# Nanobody vs. a peptidase M15A C-terminal domain: greasy patch, charged rim

The chemical problem here is a mixed surface. The target is a bacterial peptidase M15A C-terminal domain-containing protein, and the site offers a small greasy patch (Val40, Ala44, Ile45, Met97, Ile98) edged by charged and polar residues (Lys37, Glu41, Lys47, His15). A binder has to cover the grease without leaving those charges unanswered. Everything below, structures and outcomes alike, is computed from modelled complexes; nothing was measured, and whether any of these designs really binds is unknown.

Target sequence: MERLNKINDIDIAPHFKLSEFACPCCKRVMLHPLLLKKLVEFRAIIKKPIYITSGYRCSEYNQKVGGIKSSYHLLGLAADIQVEGVSALDLLEYAEMINFAGIGFYEKKNFLHLDVRPTKLARWRG

The binder is a nanobody, and residues in both chains are numbered sequentially, so don't expect standard antibody numbering. In the starting model, framework residues Tyr37, Phe47 and Trp104 and CDR2 residue Ile50 cover much of the patch and Lys47, while CDR3 supplies most of the polar contacts.

Starting binder, the first baseline: QVQLQESGGGLVQAGGSLRLSCAASGSFSPEYLAGWYRQAPGKQREFVAISFDTPSQDAGSVKGRFTISRDNAKNTVYLQMNSLEPEDTAVYYCNVEIGGRDYWGQGTQVTVSA

Backbone model:
Amino acid sequence: MERLNKINDIDIAPHFKLSEFACPCCKRVMLHPLLLKKLVEFRAIIKKPIYITSGYRCSEYNQKVGGIKSSYHLLGLAADIQVEGVSALDLLEYAEMINFAGIGFYEKKNFLHLDVRPTKLARWRG
Amino acid sequence: QVQLQESGGGLVQAGGSLRLSCAASGSFSPEYLAGWYRQAPGKQREFVAISFDTPSQDAGSVKGRFTISRDNAKNTVYLQMNSLEPEDTAVYYCNVEIGGRDYWGQGTQVTVSA
Repeated sequence: MERLNKINDIDIAPHFKLSEFACPCCKRVMLHPLLLKKLVEFRAIIKKPIYITSGYRCSEYNQKVGGIKSSYHLLGLAADIQVEGVSALDLLEYAEMINFAGIGFYEKKNFLHLDVRPTKLARWRG
Repeated sequence: QVQLQESGGGLVQAGGSLRLSCAASGSFSPEYLAGWYRQAPGKQREFVAISFDTPSQDAGSVKGRFTISRDNAKNTVYLQMNSLEPEDTAVYYCNVEIGGRDYWGQGTQVTVSA
């Protein structure tokens, strides 16, 4: 874990380190380049730091947090995000402009799930 | 140090068109994110359009009327504004982000008369 943590403590884009997307359980990481590209675009539009509350999840961790077996977090295609001082509702408008393939709106917990699934567009409330 | 110079603003009648230019000069990376924001009197600055380096996709908030483009040979970004409406009246600001650092121009006034 410490070795993987150190390996992943690298800048992969101006505002993003690979370790931000790592599974908190095992510290392994998967991150699809299209997800990163769209998150960079999202960051550039909103001009505020993006907090990655959940990125890649290994199968053990995904089960622990109640994730579904087909979760795109398991493939490094998804990230749950927050922006300090900005409601998830306000962020939703920008996420739609960037055309993330999957957008989950979690009003109570004030975060968005964003993904680059290869299937049809998906929108939901959590 | 990066310097941005906007141009192309002015007074135009509703339904008209303008093309804004933003010339970037100074020492910087060829990989940069460039965009346009605007601020009308009494309103907050709002996002208009952004262009990423190749192969980045462009994005914009003004439904099909405004188009961003980039000439990398000249380090210049353009905003083509068509079908202008009085509500588009604002100061338009060029933004360039390099290595996570934002640079802004002083703005160019666009005034759309009825």

## F52L + E97F

So, the F52L + E97F mutant versus the baseline: it is predicted to bind more weakly, and the baseline stays. In the baseline, Phe52 in CDR2 lies against target Glu41, while Glu97 in CDR3 hydrogen-bonds to His15 and pairs with Lys47. The mutant has no reliable modelled pose, so its new contacts can't be read. Phe97 cannot offer Lys47 a negative charge, which probably hurts, but the two mutations aren't separated.

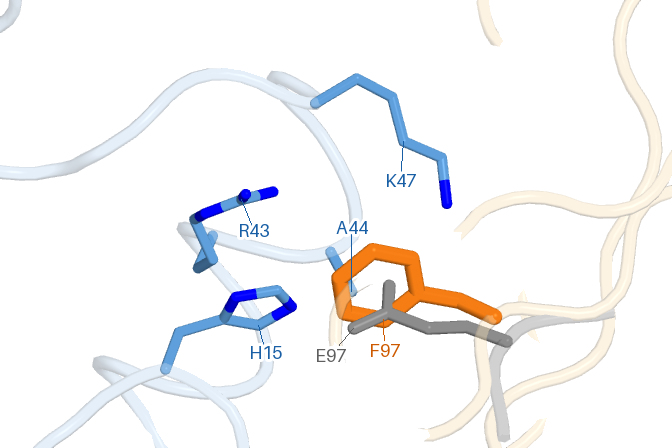
Close-up of E97F laid onto the earlier design's pose, with the old side chain gray, the new one orange, and target residues including His15 and Lys47 blue. Each close-up shows one of several predicted models, with close polar atoms joined by dashes; the text follows the consensus of the predictions, so the two can differ.

## S56P + N95R

One would expect the S56P + N95R mutant to bind the target far more weakly than the baseline, which is kept. Ser56 in CDR2 has no steady target contact, whereas Asn95 in CDR3 hydrogen-bonds to target Lys47. Again the model finds no trustworthy placement. Arg95 would bring positive charge towards a lysine, a likely source of repulsion, though the proline could also contribute.

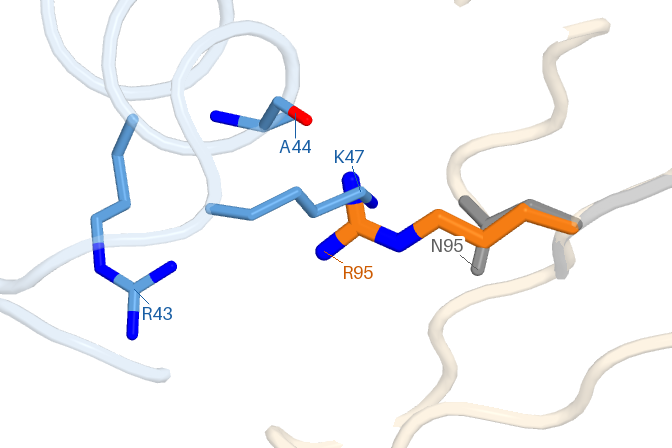
Close-up of N95R laid onto the earlier design's pose, with target residues Arg43, Ala44 and Lys47.

## F52Y + D102S

Predicted affinity after F52Y + D102S stands far below that of the baseline, so nothing is carried forward. Phe52 sits against target Glu41; Asp102 in CDR3 packs against Lys47 and forms a salt bridge with it. The mutant's interface can't be modelled with confidence. Serine has no charge to pair with Lys47, a plausible reason for the loss, but this mutant can't tell us what Tyr52 does alone.

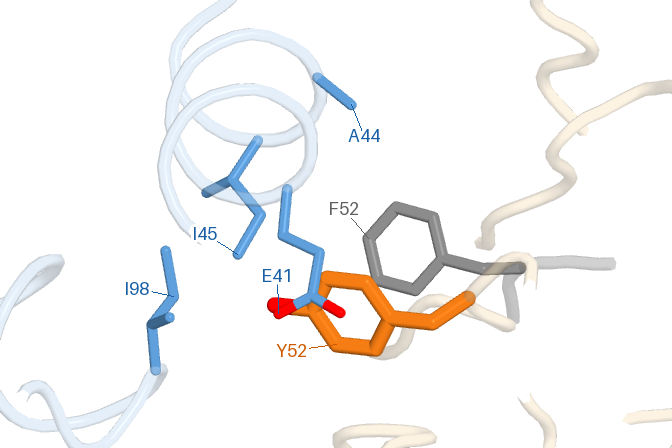
Close-up of F52Y laid onto the earlier design's pose, with target residues Glu41, Ala44, Ile45 and Ile98.

## Y32L + D58Y

It is the Y32L + D58Y mutant whose binding is assessed here, and that binding is predicted to be stronger than the baseline's. It becomes the new baseline. Neither Tyr32 (CDR1) nor Asp58 (CDR2) steadily touches the target beforehand; afterwards Leu32 still doesn't, and Tyr58 only grazes Met97. The visible gains are at their neighbors: Leu33 now packs on Ala44, Phe52 on Val40, and Asp53 pairs with Lys37, while Ser61 loses Met97. The benefit therefore looks indirect, and the contacts don't say which mutation brings it.

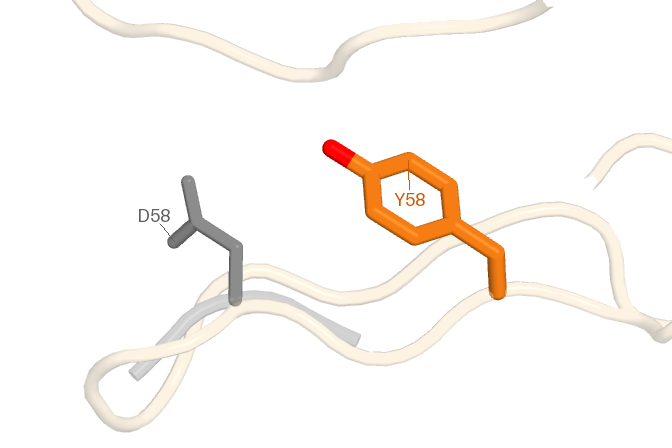
Close-up of D58Y, with the old binder laid onto the new pose and no target residue close enough to be drawn.

## D53E + D102E

So, the D53E + D102E mutant versus the baseline: weaker binding is predicted, and the baseline stands. Asp53 in CDR2 both packs on and pairs with target Lys37; Glu53 keeps the packing but not the salt bridge. At Lys47, Glu102 retains both of Asp102's contacts. Elsewhere, Glu97 gains packing on His15, but Gly100's backbone hydrogen bond to His15 disappears. Glutamate's extra length may suit one or both positions poorly.

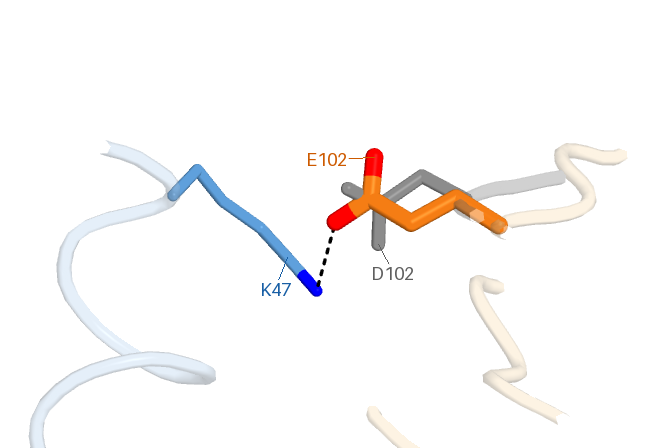
Close-up of D102E beside target Lys47.

## Q57N + G100N

One would expect the Q57N + G100N mutant to bind more weakly than the baseline, which remains in place. Gln57 in CDR2 hydrogen-bonds to target Glu41, and the shorter Asn57 merely brushes Glu41, Met97 and Ile98. In CDR3, Gly100's backbone bond to His15 gives way to a bond from the Asn100 side chain to His15's backbone, plus packing. Glu97 also gains packing on Ala44, while Tyr37 loses its bond to Ile45's backbone. Asn57's shorter reach is one likely cost, not a proven one.

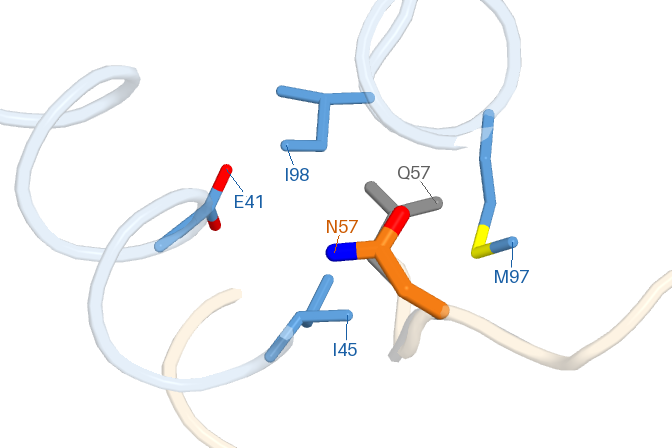
Close-up of Q57N near target residues Glu41, Ile45, Met97 and Ile98.

## G99T + D102V

Affinity after G99T + D102V is predicted to stand far below that of the baseline, which carries on unchanged. Gly99 in CDR3 only grazes target Pro14, but Asp102 packs on and pairs with Lys47. No dependable pose emerges for the mutant. Valine is uncharged and can't replace that salt bridge, which probably matters, although G99T may add to the damage.

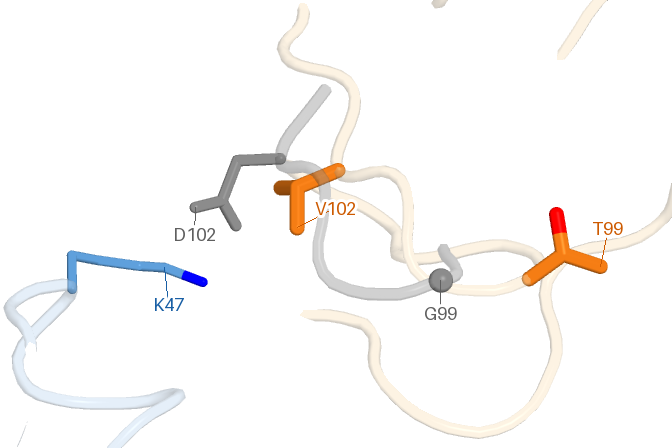
Close-up of G99T and D102V laid onto the earlier design's pose, with target Lys47.

## D53A + N95Y

It is the D53A + N95Y mutant whose binding is assessed next, and it is predicted to be far weaker than the baseline's. The baseline keeps Asp53, paired with target Lys37, and Asn95, hydrogen-bonded to Lys47. The mutant's contacts can't be placed reliably. Alanine certainly removes the charge facing Lys37, and tyrosine is much bulkier than asparagine; either could be responsible.

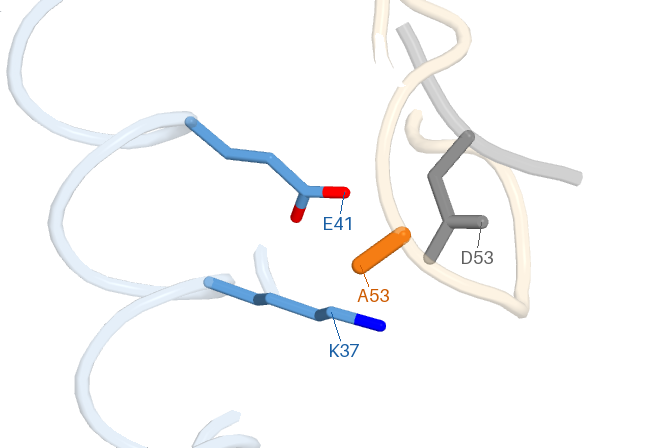
Close-up of D53A near target residues Lys37 and Glu41.

## D102E

So, the D102E mutant versus the baseline: it is predicted to bind more weakly, and Asp102 stays. This time the mutation is alone. Glu102 still packs on and pairs with target Lys47, so the direct contact looks intact. What goes missing is nearby: Phe52's packing on Glu41 and Gly100's backbone bond to His15. The longer side chain may force small adjustments that cost more than they return.

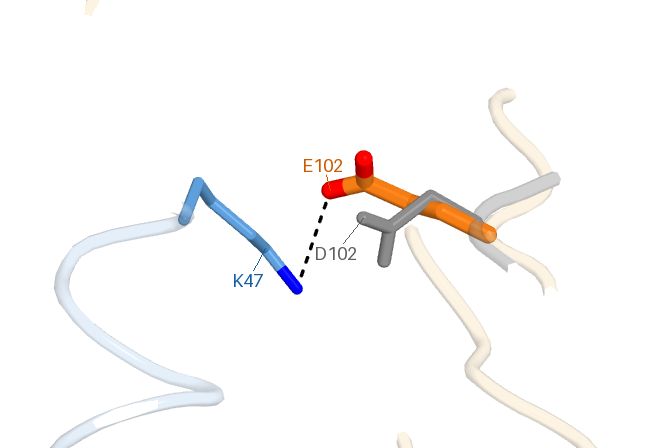
Close-up of D102E with target Lys47.

## F52V

One would expect the F52V mutant to bind the target about as tightly as the baseline, so the baseline isn't replaced. Phe52 packs on target Val40 and Glu41; the smaller Val52 keeps only Glu41. Losing an aromatic ring without a predicted penalty suggests that this CDR2 position tolerates a smaller greasy side chain.

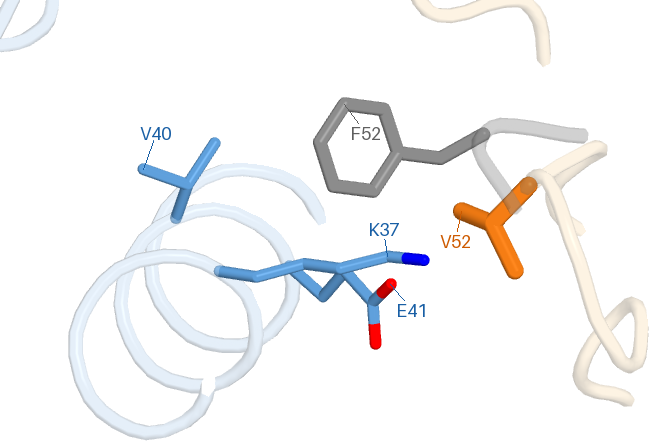
Close-up of F52V near target residues Lys37, Val40 and Glu41.

## F52K + D53Y

Predicted affinity after F52K + D53Y stands below that of the baseline, and neither mutation is kept. Lys52 loses Phe52's steady packing on target Val40 and Glu41. Tyr53 still packs on Lys37, but Asp53's salt bridge is gone. Trading grease for charge at one position and charge for an aromatic at the next likely mismatches the surface, though the shares can't be split.

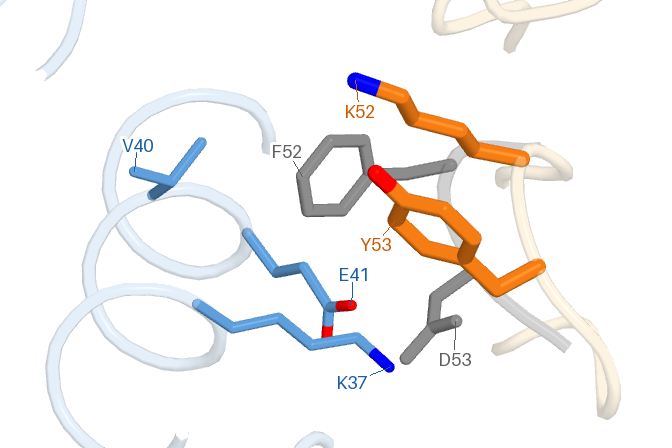
Close-up of F52K and D53Y around target residues Lys37, Val40 and Glu41.

## D53N + A59L

It is the D53N + A59L mutant whose binding is in question here, and it is predicted to be weaker than the baseline's, which holds. Asn53 resembles Asp53 in size but lacks its charge; the salt bridge to target Lys37 vanishes and only a glancing contact remains. Ala59, also in CDR2, grazes Met97, and the larger Leu59 does no more. The lost charge is the likelier explanation, not an isolated one.

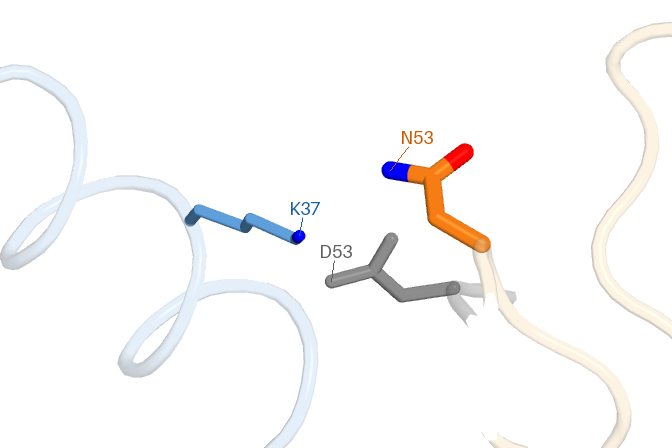
Close-up of D53N beside target Lys37.

## G100D

So, the G100D mutant versus the baseline: weaker binding is predicted, and Gly100 is retained. Its backbone hydrogen bond to target His15 is replaced by one from the Asp100 side chain to His15's backbone. Asp100 also packs on His15, and Glu97 gains packing on Ala44. On paper the contacts look richer, so they don't explain the result; a cost of placing a side chain here is only a possibility.

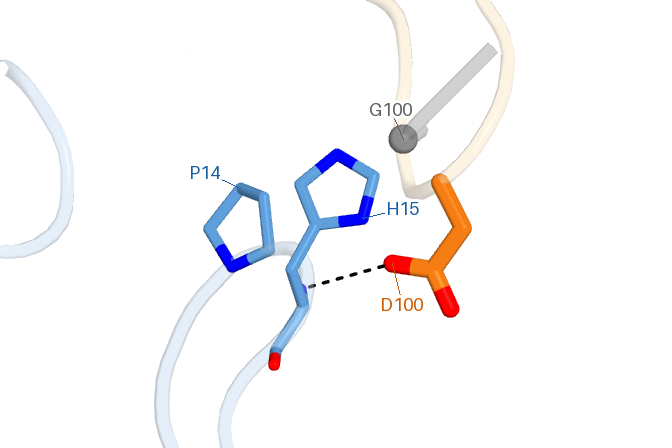
Close-up of G100D near target residues Pro14 and His15.

## E97L

One would expect the E97L mutant to bind the target far more weakly than the baseline, so Glu97 stays. With only this mutation made, the model no longer yields a confident interface. Glu97 hydrogen-bonds to target His15 and pairs with Lys47; leucine is greasy and uncharged and can do neither. That loss is the probable reason.

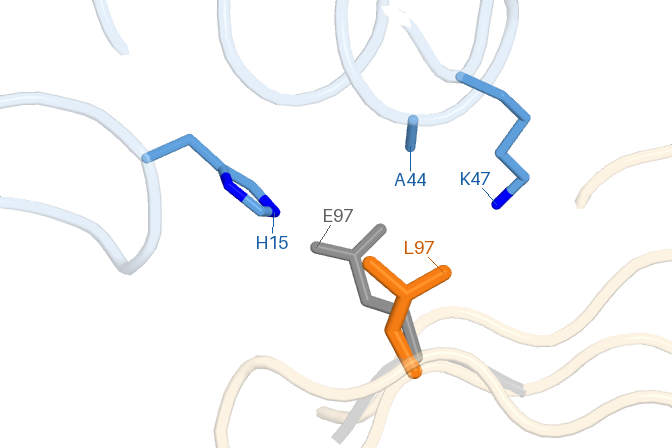
Close-up of E97L laid onto the earlier design's pose, with target residues His15, Ala44 and Lys47.

## L33I

Affinity after L33I is predicted to stand above that of the baseline, and Ile33 is carried forward in a new baseline. Leu33 in CDR1 packs on target Ala44, and Ile33 does the same. The two side chains are equally greasy and differ in shape, so a better fit is possible, but the listed contacts don't show where the gain arises.

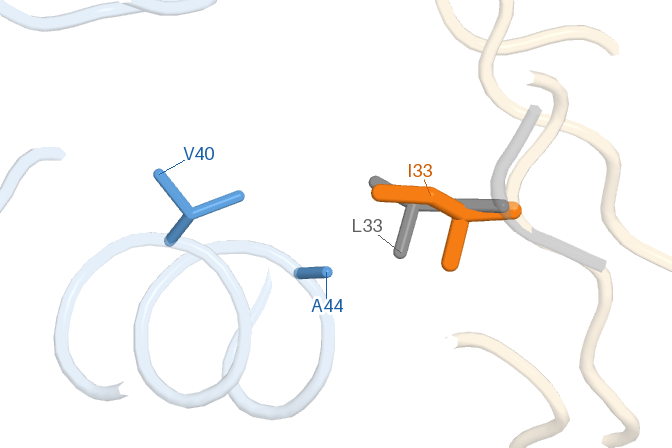
Close-up of L33I near target residues Val40 and Ala44.

## G99I + G100D

It is the G99I + G100D mutant whose binding is assessed now, and it is predicted to be far weaker than the baseline's. Both glycines stay. Ile99 lightly touches target Pro14 and His15, where Gly99 touches only Pro14; Asp100 again swaps a backbone bond to His15 for a side-chain bond to His15's backbone. G100D alone also scored as a loss on the earlier baseline, so it may contribute, but G99I isn't isolated.

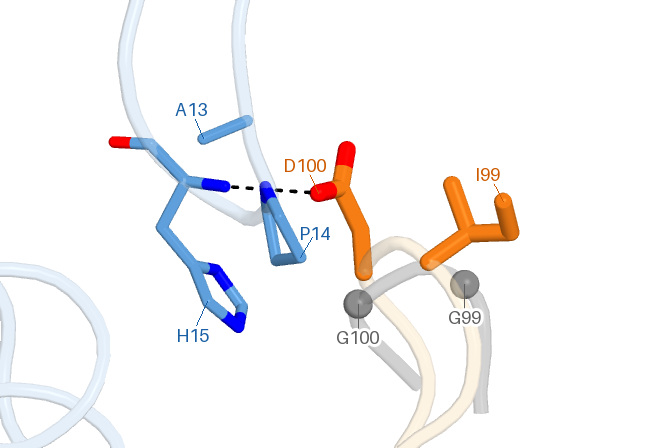
Close-up of G99I and G100D near target residues Ala13, Pro14 and His15.

## D102E, on the Ile33 baseline

So, the D102E mutant versus the current baseline: it is predicted to bind more weakly, and Asp102 remains. Glu102 once more packs on and pairs with target Lys47. However, Glu97 loses its own salt bridge to Lys47, and Gly100 loses its backbone bond to His15. As before, the added length probably disturbs the neighbors; equal charge doesn't make the two acids interchangeable.

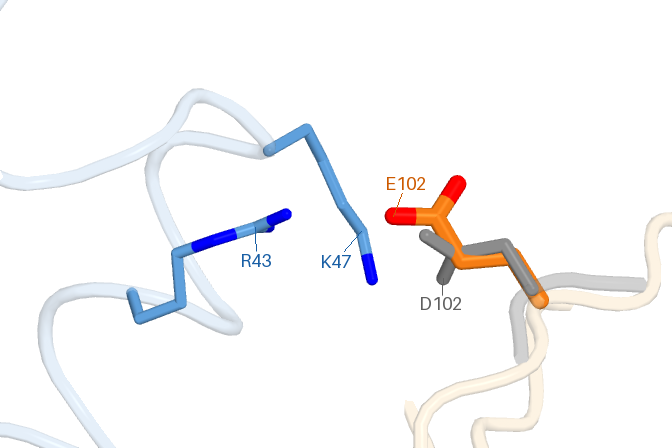
Close-up of D102E near target residues Arg43 and Lys47.

## G100E + D102Y

One would expect the G100E + D102Y mutant to bind far more weakly than the baseline, which is unchanged. Gly100's backbone bond to target His15 and Asp102's salt bridge with Lys47 are both at stake, and the model gives no confident replacement for either. Tyrosine lacks the carboxylate's charge, a likely problem beside Lys47, but Glu100 could be just as costly.

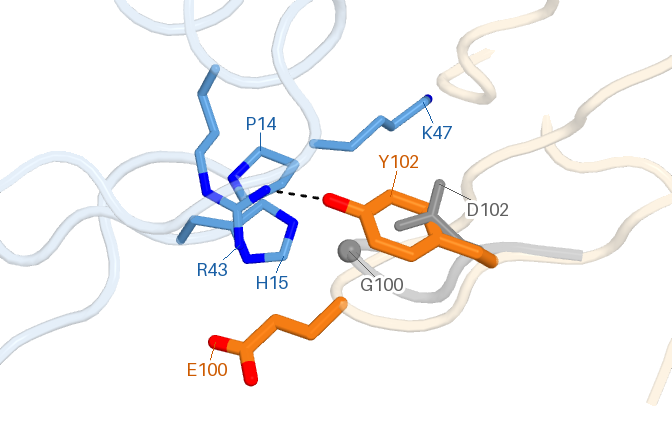
Close-up of G100E and D102Y near target residues Pro14, His15, Arg43 and Lys47.

## F52Y + T54E

Predicted affinity after F52Y + T54E stands above that of the baseline, and both mutations are adopted. Phe52 packs on target Val40 and Glu41; Tyr52 keeps both and adds Lys37. Thr54, also in CDR2, has no steady contact, and neither does Glu54. Tyrosine's ring plus its polar hydroxyl may suit this half-greasy, half-charged spot, though Glu54's share is unknown.

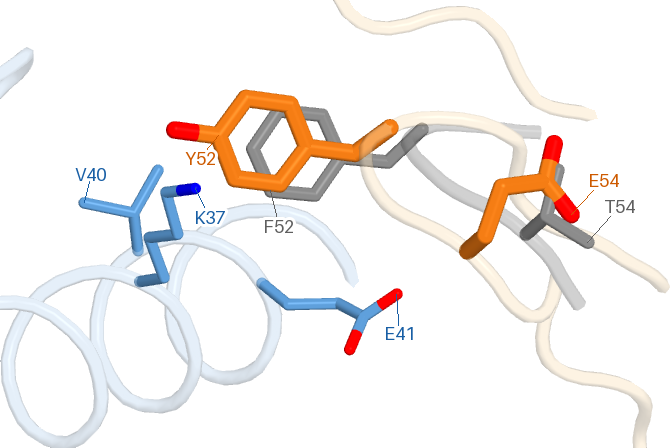
Close-up of F52Y and T54E near target residues Lys37, Val40 and Glu41.

## The best design, and what this target wants

The F52Y + T54E mutant is the best design overall, predicted to bind far more strongly than the start. It carries Y32L, L33I, F52Y, T54E and D58Y.

Final binder: QVQLQESGGGLVQAGGSLRLSCAASGSFSPELIAGWYRQAPGKQREFVAISYDEPSQYAGSVKGRFTISRDNAKNTVYLQMNSLEPEDTAVYYCNVEIGGRDYWGQGTQVTVSA

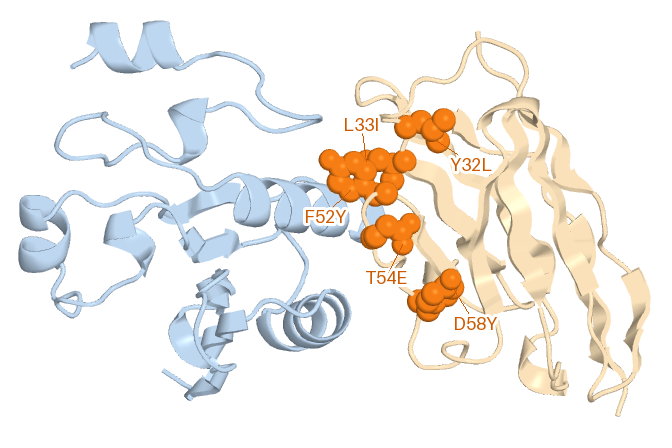
The whole final complex, target pale blue and binder pale orange, with side chains that differ from the start shown as orange spheres.

The predictions favor acids facing Lys47: Glu97 and specifically Asp102. Replacing Glu97 with leucine alone is costly, and Asp102 loses out even to glutamate. Every uncharged replacement at 102 also fares badly, but always alongside another mutation. Asn95, hydrogen-bonded to Lys47, is best left alone, with the same caveat about paired mutations.

Gly100 is favored as glycine: aspartate is worse even alone, despite its extra contacts with His15. Gly99 probably belongs with it, though its replacements were never tested singly.

In CDR2, position 52 wants a greasy or aromatic side chain over Val40 and Glu41. Valine holds level, tyrosine appears in the best design, and lysine appears only in a weaker pair. Asp53 seems useful near Lys37, but none of its replacements is isolated, and the final model keeps its packing without a clear salt bridge. Gln57 reaches Glu41, and shortening it looks unwise.

Ile33 fits against Ala44, while Tyr37, Phe47, Ile50 and Trp104 cover the patch and Lys47. Those four were never varied, so their importance is inferred from contacts alone. Above all, the predictions advise against removing negative charge beside Lys47 or adding side chains at Gly100.